The target is the bacterial DifB protein.

Target sequence: MGTIQEHCFPLMDGAFSSVSHDQPDATMTMLPFADAEQTLRTHALTLPEAAEDFPWGERVIKVRGKIFIFVHHYEGVFRVTLKLPQSRDFALDLPGTQPTGYGLGKAGWVTFKFKAGDEIDVERLCHWTLESYRAVAPKRLSALLPT

Starting minibinder sequence: MSKFEKFGEELAEQLESFLNGGSEEEILSWFREESKSLEGEMEEFYDYLVENYESDLVDGMVDFMILIEIKLEQ

Predicted starting complex, target first:
Amino acid sequence: MGTIQEHCFPLMDGAFSSVSHDQPDATMTMLPFADAEQTLRTHALTLPEAAEDFPWGERVIKVRGKIFIFVHHYEGVFRVTLKLPQSRDFALDLPGTQPTGYGLGKAGWVTFKFKAGDEIDVERLCHWTLESYRAVAPKRLSALLPT
Amino acid sequence: MSKFEKFGEELAEQLESFLNGGSEEEILSWFREESKSLEGEMEEFYDYLVENYESDLVDGMVDFMILIEIKLEQ
């Protein structure tokens, strides 16, 4: 019974309470791609037996030889690819999200792309990194995850 | 079309054929033969797959297709 999709409003609502309606704001910044990448990388590497690799120079994190997150930025684009067998349909309704090519969207692979100025929901991407890990890792390792 | 795009499309066709009852030996032979003409980044990834293909051929090919998609975006 998947109630997570009834409303995509499960977490905080704090992001929208901070706005100042007409002030020039020299502190208004987007999360830098490097900070978002590092946050996701650090989170993925906390998972059991997670290991970083750079096939073709592209950052991936894998478990037992299987990649569960592709994360990197290039020329003004921040890109994340995750396997989301449960959350795919919800994720595909988000802007800048598409099924991963070559028919892999049918297998649950989703690609997120962010451009400069886009807001990056890193907390949600961290949560989905856990789903991807569960989809890829041996069951014994997935059972070690919290909750 | 670019060499990356063509190879990715061919790989997707080979994987589909394999999943529809094709021979693992045939897809592996195709993959090895086609990889001999790869250059630079493609050859590097072929080497990566060879080191890891013994654990799961399908996952290796999926990873390759995703990396090709990434490279096509430049």

All structures and binding effects described here come from computation, and none has been measured.

## Step 1: M1P and M42W

Together, M1P and M42W are predicted to leave binding about unchanged. Binder position 1 lies in a loop and makes no lasting contact as either methionine or proline. In helix 3, Trp42 rests against the target's Trp56 just as Met42 does, so the larger side chain finds no new partner in this pose.

Each step is compared with the parent sequence, the best design so far, and only mutations that improve on it are carried forward. The starting design therefore remains the parent.

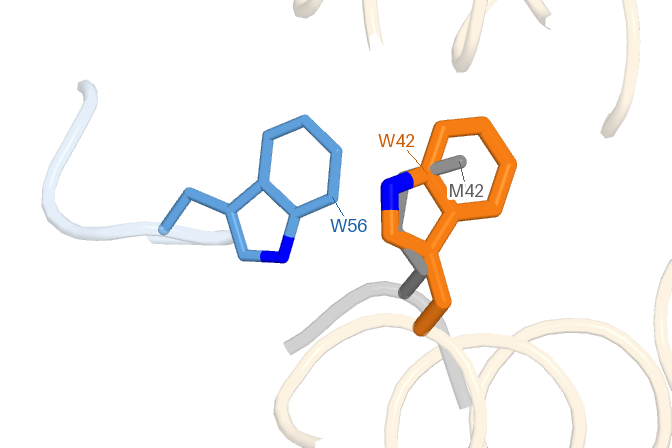
M42W near target Trp56, with the parent overlaid on the new pose; in all close-ups the old side chain is gray, the new one orange and target residues blue. These views use one predicted model apiece and draw its polar contacts as dashes; only those that persist from model to model count as bonds in the text.

## Step 2: F64L

F64L is predicted to be harmless, though it brings no gain. In binder helix 4, leucine keeps the contact that phenylalanine makes with target Trp56, while the binder's Met42 loses touch with that residue. A hydrophobic side chain seems sufficient at position 64, with or without an aromatic ring.

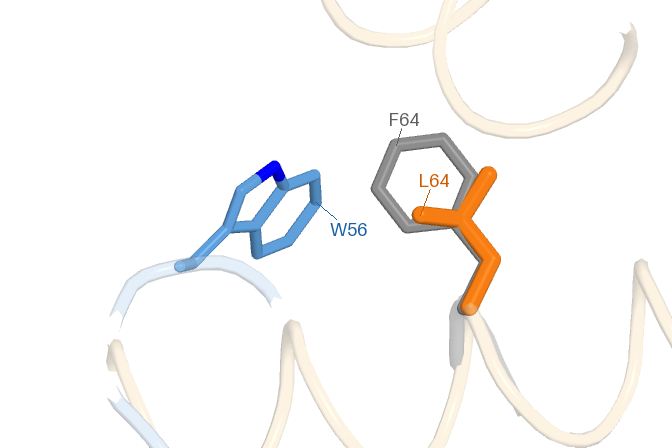
F64L beside target Trp56.

## Step 3: E73V

E73V is predicted to weaken binding greatly. Near the end of binder helix 4, Glu73 forms salt bridges with the target's Arg79 and Lys113. Valine is short and uncharged, and only grazes them. The binder's Ile66 also loses contact with target Phe70 and Thr81. A new salt bridge from binder Glu16 to target Lys106 does not compensate, which suggests that a negative charge at position 73 helps hold this helix in place.

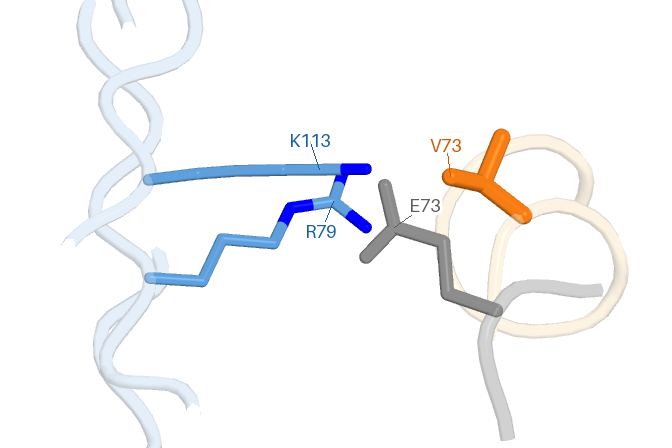
E73V with target Arg79 and Lys113.

## Step 4: L67W and L72F

The pair L67W and L72F comes out far behind in the prediction. Both sit in binder helix 4, where Leu67 nestles among the target's Pro55, Trp56, Glu58 and Phe70, and Leu72 only brushes target Tyr102. The mutant cannot be placed on the target with confidence, so there are no new contacts to interpret. Tryptophan may be too bulky for the space around position 67, but the two mutations cannot be judged separately.

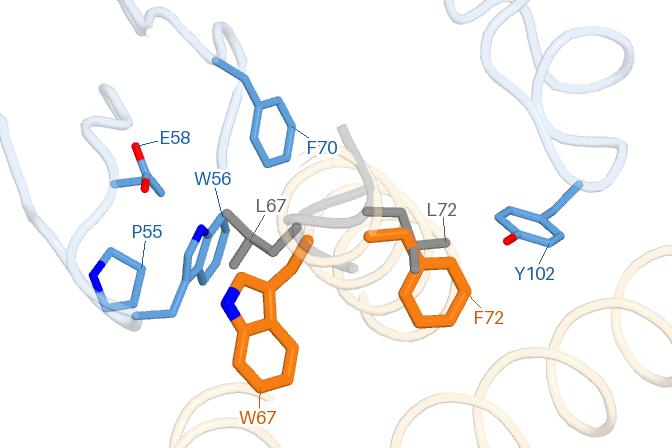
L67W and L72F, with target Pro55, Trp56, Glu58, Phe70 and Tyr102.

## Step 5: L67A and K71L

Combining L67A with K71L is predicted to be harmful. The binder's Lys71, one helical turn beyond Leu67, lies along target Trp56, hydrogen-bonds to its backbone and forms a salt bridge with target Glu58. Leucine can make neither polar interaction, and alanine removes most of the hydrophobic bulk at position 67. The binder adopts a different pose, with Ala67 against target Tyr102 and Leu104, and Leu71 against Leu104. Together, the original residues probably help fix the orientation of helix 4.

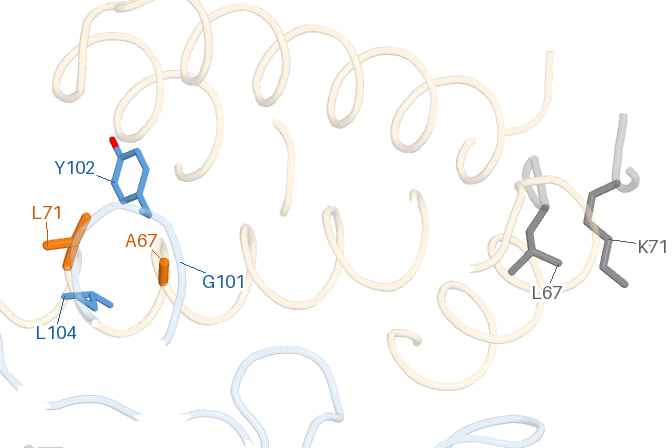
L67A and K71L near target Gly101, Tyr102 and Leu104, with the parent overlaid on the new pose.

## Step 6: I66V and E73D

Binding is predicted to weaken with I66V and E73D, each of which shortens a helix 4 side chain by one carbon. The binder's Ile66 reaches the target's Phe70, Thr81, Thr100, Leu104 and Trp109, whereas valine reaches only Phe70 and Thr81. Binder Asp73 keeps the salt bridges to target Arg79 and Lys113 but no longer lies snugly against the arginine. Poorer filling of the largely hydrophobic site around position 66 is a plausible cause, although the shorter acid may contribute.

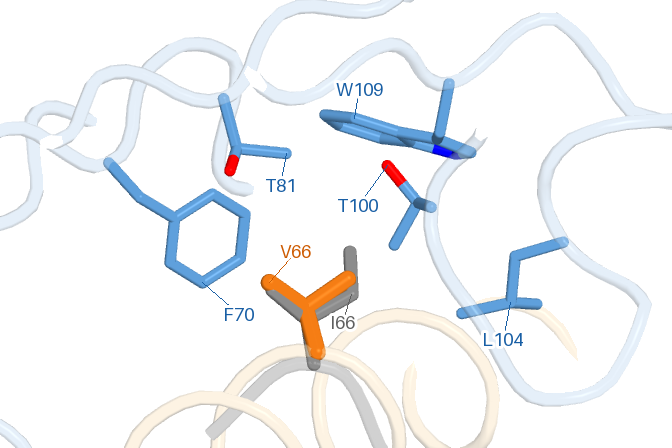
I66V with target Phe70, Thr81, Thr100, Leu104 and Trp109.

## Step 7: E5I and L67I

With E5I and L67I, the design comes out behind in the prediction. Position 5, in binder helix 1, only skims target Tyr102 before and after. Binder Ile67 still meets target Trp56, Glu58 and Phe70 but misses Pro55, and its neighbours Ile66 and Ile68 lose target Thr100 and Trp56, respectively. Isoleucine branches closer to the backbone than leucine does, so shape may matter here even when size is conserved. The effect of E5I is not isolated.

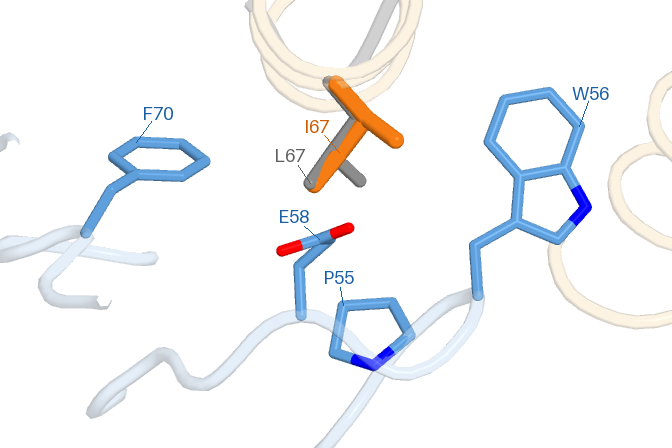
L67I with target Pro55, Trp56, Glu58 and Phe70.

## Step 8: G8F and M65Y

G8F and M65Y together are predicted to strengthen binding greatly, and both enter the parent sequence. In binder helix 4, Met65 touches target Tyr102 and Leu104. Tyr65 keeps Leu104 and lies against Thr100 and Gly101, where a flat ring can approach the target backbone closely. In helix 1, Gly8 only brushes target Tyr102, and Phe8 has no consistent target contact.

Further along helix 1, the binder's Leu15 and Leu19 now reach target Leu104, and Asn20 hydrogen-bonds to target Lys106. Some contacts disappear, including the salt bridge from binder Asp59 to target Lys66. The tyrosine may improve the fit directly, and replacing glycine may steady helix 1, but neither mutation can take the credit alone.

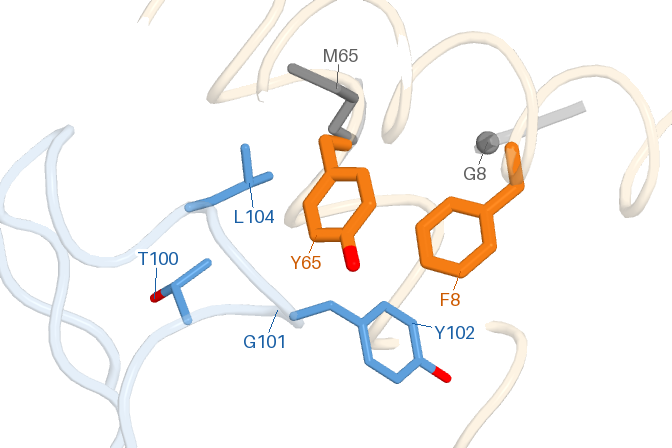
M65Y and G8F, with target Thr100, Gly101, Tyr102 and Leu104.

## Step 9: D56L

D56L is predicted to be very harmful. Asp56, early in binder helix 4, forms a salt bridge with target Lys66, while leucine finds no stable partner. The binder shifts, taking its Leu15 and Leu19 off target Leu104 and bringing its Phe18, Glu24 and Ile27 onto target Trp56. As with E73V, an acid facing a basic target residue is replaced by a hydrophobic side chain, and the lost charge pairing probably matters.

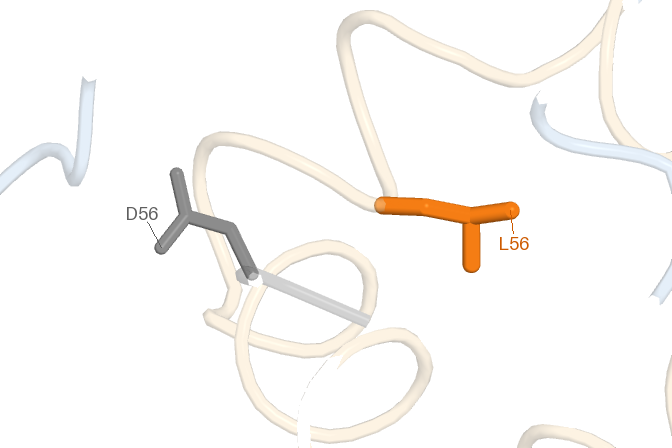
D56L, with the parent overlaid on the new pose and no target residue near enough to draw.

## Step 10: F45N and I66P

The prediction puts F45N with I66P far behind the parent sequence. Phe45, in binder helix 3, covers target Pro55 and Trp56, and the smaller, polar asparagine holds neither. Binder Pro66 touches target Phe70 and Leu104 but gives up Thr81, Thr100 and Trp109, and the binder shifts much as in step 9. Proline also lacks the backbone hydrogen needed for helical hydrogen bonding, so it may distort helix 4. Either mutation could account for the loss.

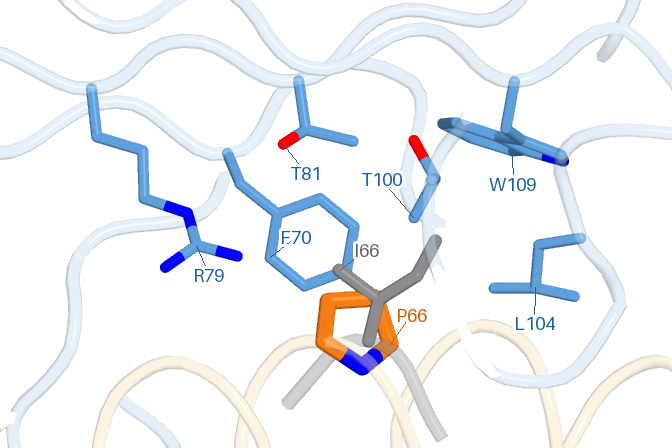
I66P with target Phe70, Arg79, Thr81, Thr100, Leu104 and Trp109.

## Step 11: L15F and L67I

A large weakening of binding is predicted for L15F with L67I. The binder's Leu15 rests on target Leu104, a contact that the bulkier phenylalanine does not keep. Binder Ile67 retains target Pro55 and Trp56 but exchanges Glu58 for the target's own Ile67. The binder moves, and its Leu19 and Asn20 also lose their partners. Both designs carrying L67I fall behind, which casts suspicion on that mutation, though each includes a second change.

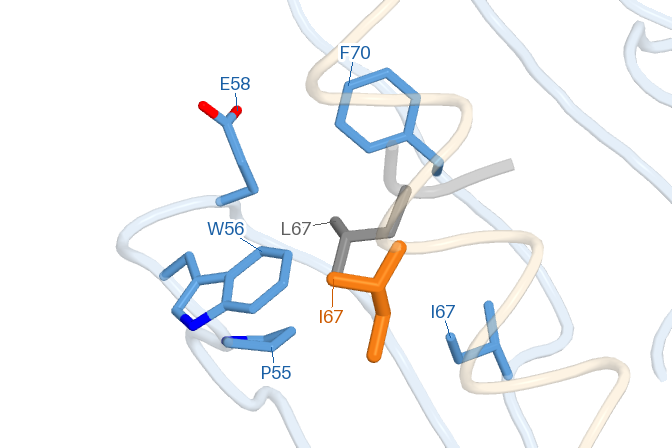
L67I with target Pro55, Trp56, Glu58, Ile67 and Phe70.

## Step 12: L67M and E69I

L67M and E69I are jointly predicted to do great harm. In binder helix 4, Glu69 forms a salt bridge with target Arg79 and a hydrogen bond to the backbone of target Gly101. Isoleucine can form neither, and only grazes Thr100 and Gly101. Binder Met67 keeps target Trp56 but loses Pro55 and Glu58, and the binder settles differently. The loss of polar anchoring and the looser hydrophobic fit may both contribute.

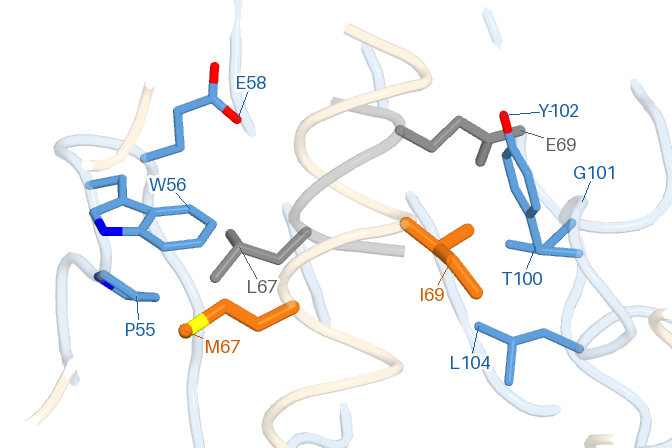
L67M and E69I, with target Pro55, Trp56, Glu58, Thr100, Gly101, Tyr102 and Leu104.

## Step 13: Y48L

Y48L is predicted to weaken binding. In the current parent, Tyr48 of binder helix 3 lies against target Gly65 and hydrogen-bonds to both its backbone and target Lys62. Leucine is shorter, has no hydroxyl and makes no lasting contact. The binder again moves its Leu15 and Leu19 off target Leu104, so the tyrosine's reach and hydrogen bonds appear to support the parent's pose.

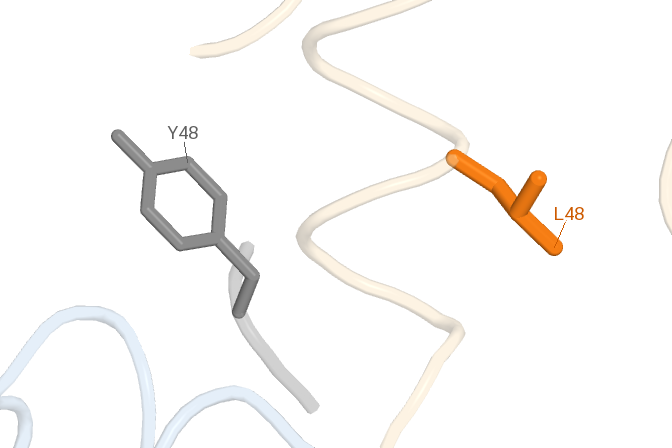
Y48L, with the parent overlaid on the new pose and no target residue near enough to draw.

## Step 14: M42W

M42W, now made alone, is predicted to be helpful and joins the parent sequence. Where the binder's Met42 touches target Trp56, Trp42 lies against target Tyr102 in a shifted pose. Binder Phe18 and Glu24 move onto target Trp56, with Phe18 also reaching Pro55, while binder Leu15 and Leu19 leave target Leu104.

Similar rearrangements accompany the losses in steps 9, 10, 11 and 13, so the shift alone does not explain the gain. The aromatic pairing with Tyr102 is a likelier reason. In step 1, alongside M1P and without G8F and M65Y, the same tryptophan stays on Trp56 and brings no predicted benefit. A mutation's value can depend on the sequence around it.

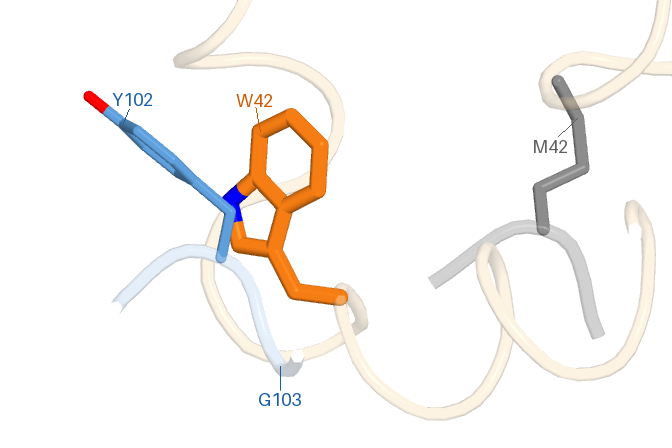
M42W near target Tyr102 and Gly103, with the previous parent overlaid on the new pose.

## Step 15: E43I

E43I comes out far behind in the prediction. In the new parent, Glu43 of binder helix 3 lies against target Gly103 and Lys106. Isoleucine keeps neither contact, and the binder shifts so that its Phe18 and Glu24 leave target Trp56. Although Glu43 forms no salt bridge in the model, a long, acidic side chain probably suits the surroundings of a lysine better than a branched hydrophobic one.

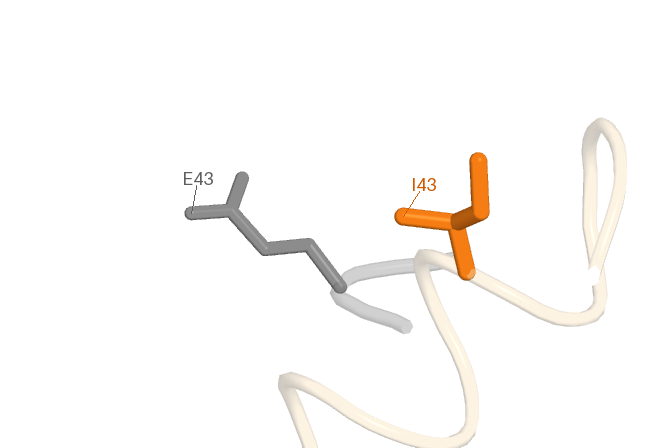
E43I, with the parent overlaid on the new pose and no target residue near enough to draw.

## Step 16: D63E

The prediction for D63E is about level with the parent sequence, so the mutation is not kept. In binder helix 4, both acids touch target Ile67 and hydrogen-bond to its backbone. The longer glutamate also reaches target Lys66, but binder Asp59 loses some contact with that lysine and binder Tyr46 leaves target Leu104. With the charge and hydrogen bond preserved, the extra length seems to be tolerated.

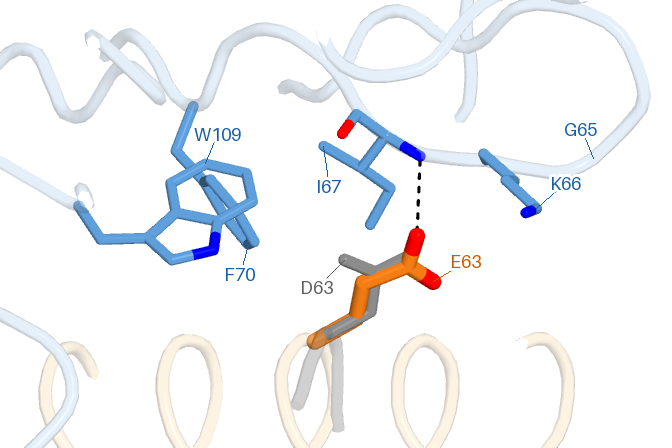
D63E with target Gly65, Lys66, Ile67, Phe70 and Trp109.

## Step 17: D59N and E69A

Making both D59N and E69A is predicted to weaken binding sharply. Each removes a negative charge from binder helix 4. Asp59 forms a salt bridge with target Lys66, which the similarly sized but neutral asparagine scarcely reaches. Binder Ala69 still touches target Tyr102 but loses the salt bridge to Arg79 and the hydrogen bond to Gly101. The result points to the value of charge pairing, without showing which acid matters more.

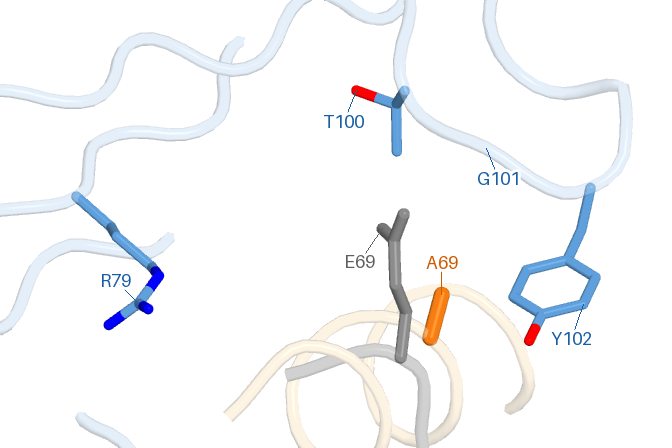
E69A with target Arg79, Thr100, Gly101 and Tyr102.

## Step 18: W42A and E69L

W42A with E69L is predicted to be severely harmful. Alanine at binder position 42 loses the tryptophan's contact with target Tyr102. Binder Leu69 rests on target Thr100 but gives up Arg79, Gly101 and Tyr102, and the binder moves its Phe18 and Glu24 off target Trp56. Every replacement of Glu69 accompanies a large predicted loss. That supports a need for its polar interactions, although none is tested alone.

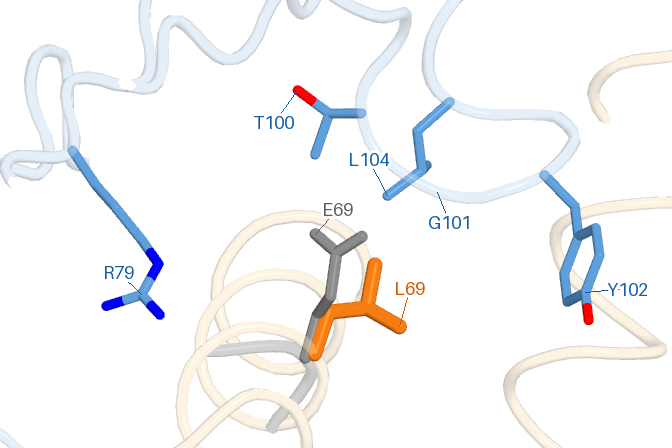
E69L with target Arg79, Thr100, Gly101, Tyr102 and Leu104.

## What the target wants from a binder

The best design is that of step 14, which carries G8F, M42W and M65Y. It is predicted to bind far more strongly than the starting design, and its interface is modelled with confidence.

Final sequence: MSKFEKFFEELAEQLESFLNGGSEEEILSWFREESKSLEGEWEEFYDYLVENYESDLVDGMVDFYILIEIKLEQ

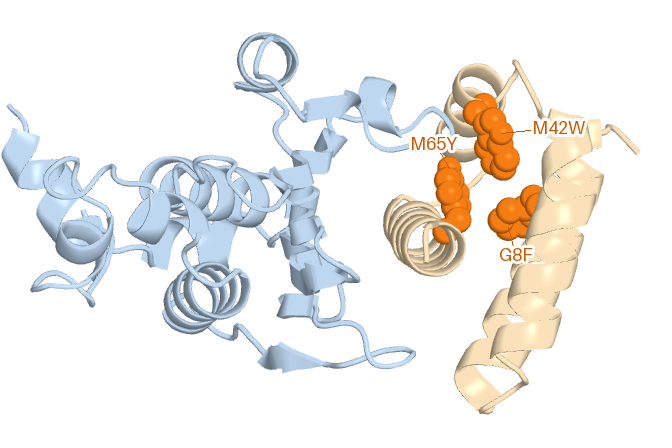
The final complex, with the target pale blue, the binder pale orange and side chains that differ from the start shown as orange spheres.

The predictions favor a binder whose helix 4 carries most of the interface through closely fitted hydrophobic side chains. Binder Val62 and Ile66 cover target Leu104 and Trp109, Ile66 and Ile70 meet target Phe70, and Leu67 sits against target Pro55, Trp56 and Glu58. Target Trp56 is further enclosed by binder Phe18, Ile27, Leu28 and Ile68. Around target Tyr102, the favored side chains are aromatic: binder Phe31, Trp42 and Tyr65, the last introduced together with Phe8.

Around these hydrophobic contacts, the predictions favor complementary charges. Binder Asp56 and Asp59 pair with target Lys66, Glu69 with Arg79, and Glu73 with Arg79 and Lys113. Binder Glu43 and Asp47 face target Lys106, while binder Lys71 pairs with target Glu58. Either acid serves at binder position 63, and leucine can stand in for Phe64 in the starting design.

The clearest thing to avoid is a hydrophobic replacement for the acids at binder positions 43, 56 and 73, each very costly on its own in the predictions. Losing Tyr48 is also unfavorable in the pose where it forms hydrogen bonds. Paired mutations further argue against removing Glu69, shortening Ile66 or replacing it with proline, and changing the size or branching of Leu67.